Remodelling a nanobody's interface with the resolvase RusA

The surface this nanobody covered ran from one face of a helix, across a strand and proline-rich loop near the target's N terminus, to a loop and strand near its C terminus. The target was the crossover junction endodeoxyribonuclease RusA from an unclassified Caudoviricetes phage, possibly a single domain of it. Nothing was tested at the bench: all structures and effects on binding came from a model.

Target sequence: MKTYEFTLPWPPTSNHFHQPVVMRKGRKVYARNVTSKDVKKYQKEVKRIMDELGLSGEMISQDVVVSITMHPKTNHKFDRSNFLKAYEDALVKCGFFEDDHWIDYGYIRKGEKVAGGKLVIKVEVK

Starting nanobody: QVQLQESGGGLVQAGGSLRLSCAASGTTLIARLVGWYRQAPGKEREFVATIFGGFSIDYADSVKGRFTISRDNAKNTVYLQMNSLKPEDTAVYYCAVDGPLSPRFGYWGQGTQVTVSS

Residues are numbered sequentially along each chain, not by an antibody scheme. Each mutant was made from the running best and compared with it.

1. The replacement I30→W, in CDR1, sent computed binding sharply down. The isoleucine had rested against R48 and E52 of the target helix, and with tryptophan the model could not settle on a complex. The indole was probably too bulky for a site between those long, charged side chains.

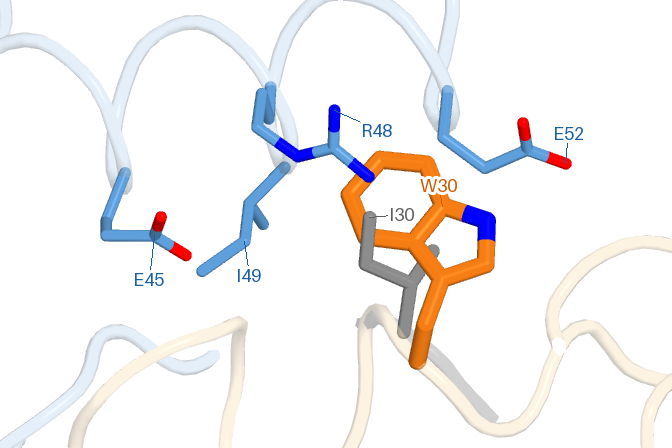
I30→W beside target E45, R48, I49 and E52, with the old side chain gray, the new one orange and the target's residues blue. In every panel, a dashed line is a polar contact in that particular model; the text counts only contacts that most of the models share.

2. With A31→Q, also in CDR1, predicted affinity was lower. The glutamine kept alanine's contact with target L53 and added a main-chain hydrogen bond to target T7, while binder I30 and S56 gained contacts too. These gains did not explain the decline, though a polar amide may have been a poor neighbour for the leucine.

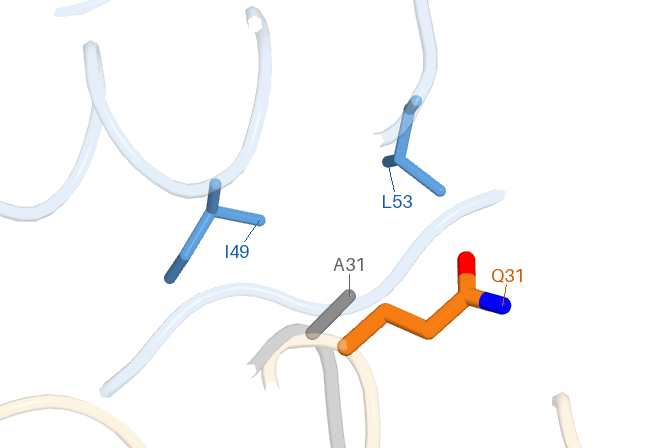
A31→Q with target I49 and L53.

3. The double mutant L33→S and F52→W greatly underperformed in silico. L33, in CDR1, had only grazed target V114, A115 and K118, whereas F52, in CDR2, had nestled against target T7, L8, P9 and K118. The mutant could not be placed reliably, and this result alone could not apportion the blame.

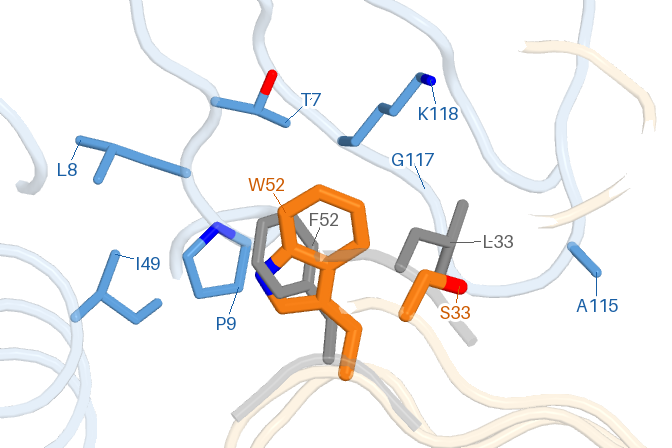
F52→W and L33→S with target T7, L8, P9, I49, A115, G117 and K118.

4. On its own, F52→W made the nanobody far less likely to bind, by the model. Again no dependable complex emerged, so tryptophan sufficed for the loss and the effect of L33→S remained unknown. The space between the target's T7–P9 stretch and K118 apparently could not take a larger ring system.

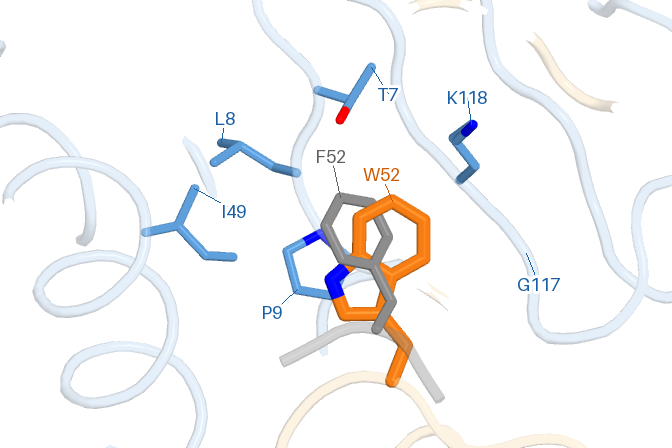
F52→W with target T7, L8, P9, I49, G117 and K118.

5. S56→L, in CDR2, was predicted to be very harmful. The serine had hydrogen-bonded to the backbone of target W10, which a leucine side chain cannot do. With the mutant's binding mode uncertain, I could not tell whether that bond or the shape of the leucine mattered.

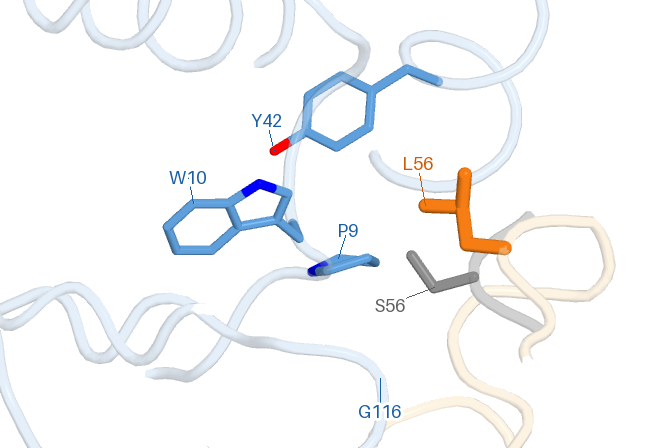
S56→L with target P9, W10, Y42 and G116.

6. Computed binding fell steeply with F52→N. The phenyl ring's contacts with target T7, L8, P9 and K118 gave way to no trustworthy arrangement at all. A small polar amide presumably could not cover this largely nonpolar patch, so shrinking the residue served no better than enlarging it.

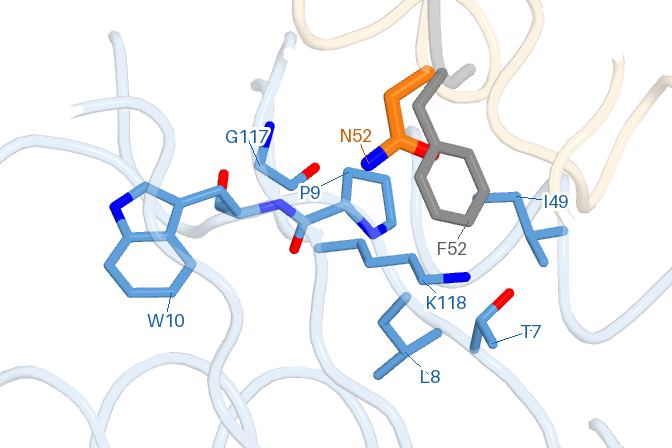
F52→N, laid onto the earlier design's pose, with target T7, L8, P9, W10, I49, G117 and K118.

7. Together, D58→P in CDR2 and P103→Q in CDR3 lowered predicted affinity. D58 had skimmed target K73 and G116, and the proline settled against target A115 and G116. P103 had lain against target H71 and E112, but the glutamine only brushed E112, and binder R104 lost its salt bridge to that glutamate. Binder T50 also left target A115, although binder G54 gained a main-chain hydrogen bond to target K41. A looser CDR3 was a plausible cause, but either replacement could have contributed.

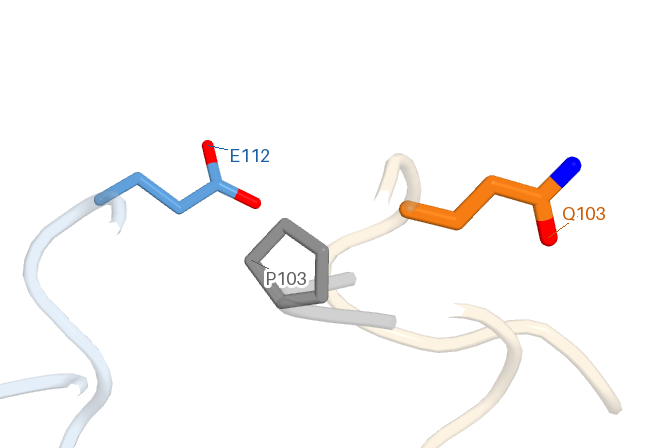
P103→Q with target E112, the old binder laid onto the new pose.

8. The A31→V mutant outperformed its parent in silico and became the running best. Where alanine had reached only target L53, valine met I49, E52 and L53 on the helix. A compact hydrophobic group seemed to fill this spot better than either a methyl or the longer, polar glutamine.

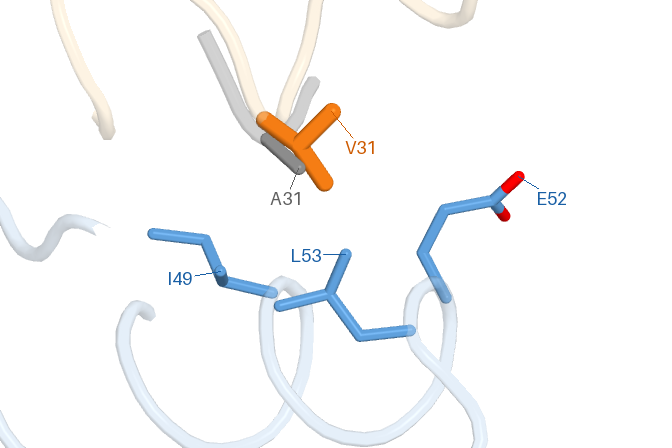
A31→V with target I49, E52 and L53.

9. G99→D and F105→W, both in CDR3, raised computed binding and were carried forward in the new running best. The glycine had scarcely reached target K118, whereas the aspartate hydrogen-bonded to it through its own main chain. Neither residue at 105 held a lasting contact with the target. Replacing glycine may have steadied the loop, and an acid should suit a nearby lysine, but neither replacement was tried alone.

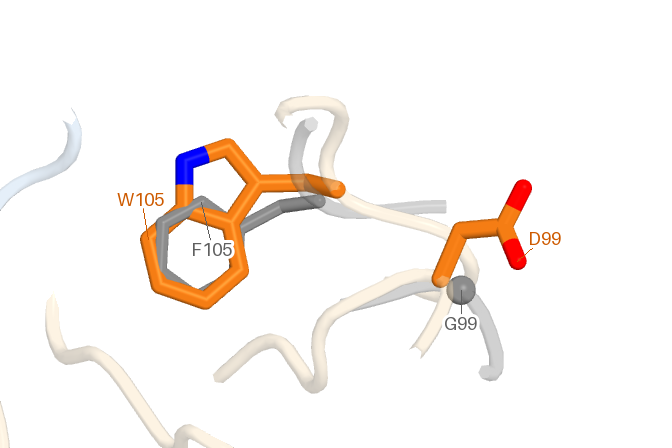
G99→D and F105→W, with no target residue close enough to be drawn.

10. Predicted affinity was much lower for S56→T combined with P103→L. The threonine traded serine's hydrogen bond to target W10 for contact with target P9, and the leucine added target V114 to proline's partners, H71 and E112. Binder D58 reached target K73, but the salt bridge from binder R71 to target E45 broke, and binder F55 and L101 lost target P12 and V120, respectively. Such scattered changes suggested that the whole nanobody had shifted, though not which replacement had moved it.

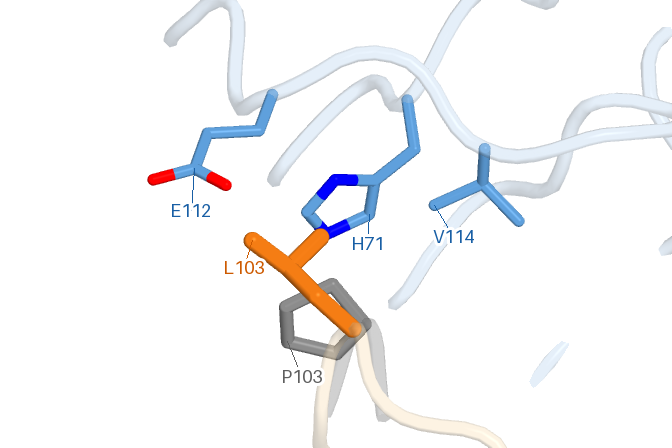
P103→L with target H71, E112 and V114.

11. Tried alone, P103→Q underperformed the running best in silico. The glutamine still lay against target H71 and E112, but binder L101 came away from target F6 and V120. Easing a like-charge approach between binder R71 and target R48 evidently did not compensate. I inferred that proline's rigid ring helped hold the neighbouring part of CDR3 against the target's strands.

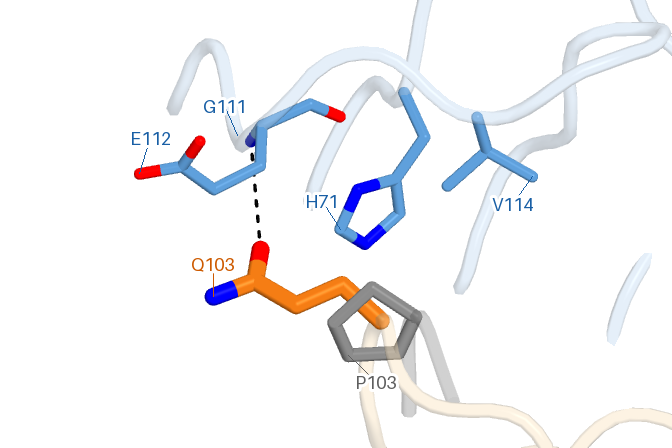
P103→Q with target H71, G111, E112 and V114.

12. S56→M left computed binding essentially unchanged, and serine was retained. The methionine gave up the hydrogen bond to the backbone of target W10 and lay along target P9 and W10 instead. That bond was therefore replaceable, and size alone was unlikely to explain the leucine result. A flexible, unbranched chain may fit where a branched one cannot, although leucine was tried in an earlier background.

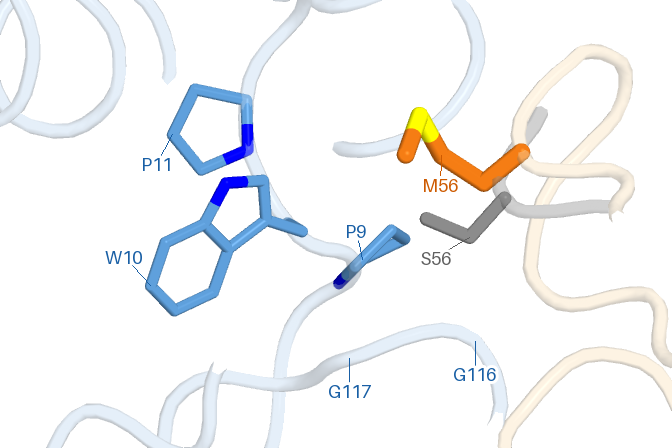
S56→M with target P9, W10, P11, G116 and G117.

13. The model rated the L33→F mutant far less likely to bind. Leucine had sat at the fringe of the interface, while phenylalanine pressed against the whole target segment from V114 to K118. At the same time, binder F52 lost its contact with target K118. The added ring probably crowded that loop and disturbed a more valuable interaction.

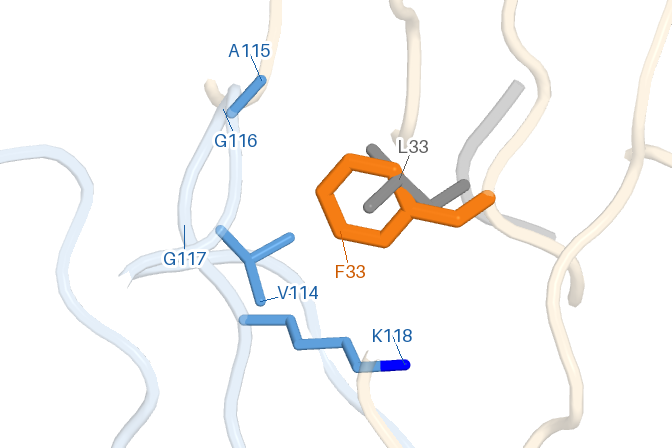
L33→F with target V114, A115, G116, G117 and K118.

14. F52→L brought a large drop in predicted affinity. In the running best, the ring touched target T7, L8, P9, I49 and K118; leucine kept only P9, and binder L101 also lost target F6 and V120. Taken with the tryptophan and asparagine results, this suggested that the site needed phenylalanine's size and flat shape as well as its hydrophobicity.

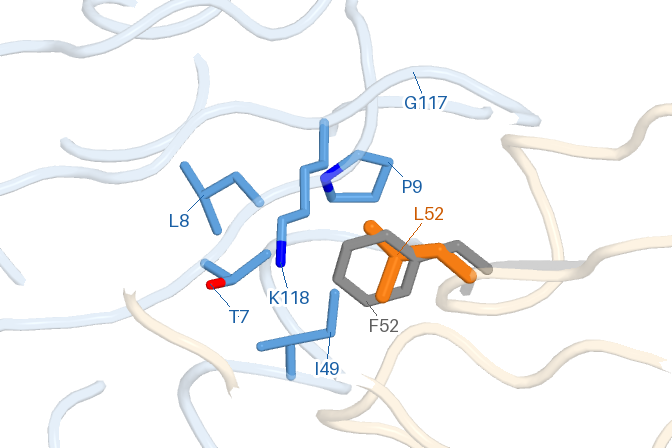
F52→L with target T7, L8, P9, I49, G117 and K118.

15. F55→V, in CDR2, was predicted to be helpful and became the running best. The phenylalanine had contacted target P12, K41 and Y42; valine gave up P12 and sat against K41, Y42 and E45 on the helix. Binder D58 gained contact with target K73, while binder S56 lost its hydrogen bond to target W10. The smaller side chain may have let CDR2 seat more comfortably.

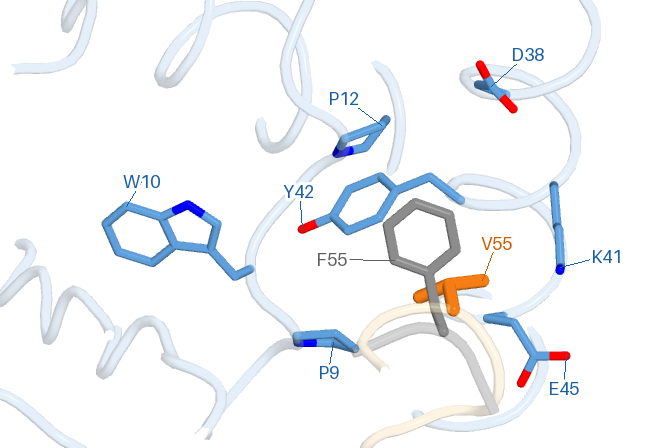
F55→V with target P9, W10, P12, D38, K41, Y42 and E45.

The best design overall carried A31→V, F55→V, G99→D and F105→W. Its predicted affinity was far higher than the starting nanobody's, and its interface was modelled with confidence.

Final nanobody: QVQLQESGGGLVQAGGSLRLSCAASGTTLIVRLVGWYRQAPGKEREFVATIFGGVSIDYADSVKGRFTISRDNAKNTVYLQMNSLKPEDTAVYYCAVDDPLSPRWGYWGQGTQVTVSS

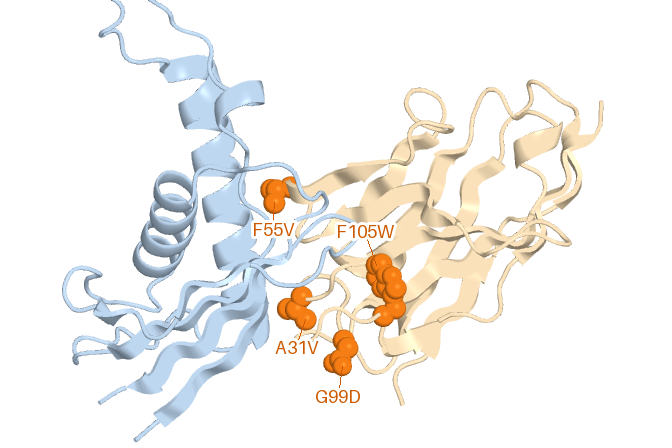
The whole final complex, with the target pale blue, the binder pale orange and the side chains that differ from the start as orange spheres.

Against this target, the predictions favored phenylalanine at binder position 52, set between the target's T7–P9 stretch and K118. Along the target helix they favored compact hydrophobic side chains: isoleucine at binder position 30 and valine at 31 and 55. In CDR3 they favored proline at 103, against target H71 and E112, and the D99/W105 pair, in a loop that engaged target K118 through main-chain hydrogen bonds and a salt bridge from D98. Salt bridges from binder R71 to target E45 and from binder D58 to target K73 completed the modelled interface, though neither was tested in isolation. Binder position 56 accepted serine or methionine. The replacements to avoid, by the model, were large aromatics at binder positions 30 and 33, glutamine at 31 or 103, leucine at 56, the T56/L103 combination, and every substitute tried for F52.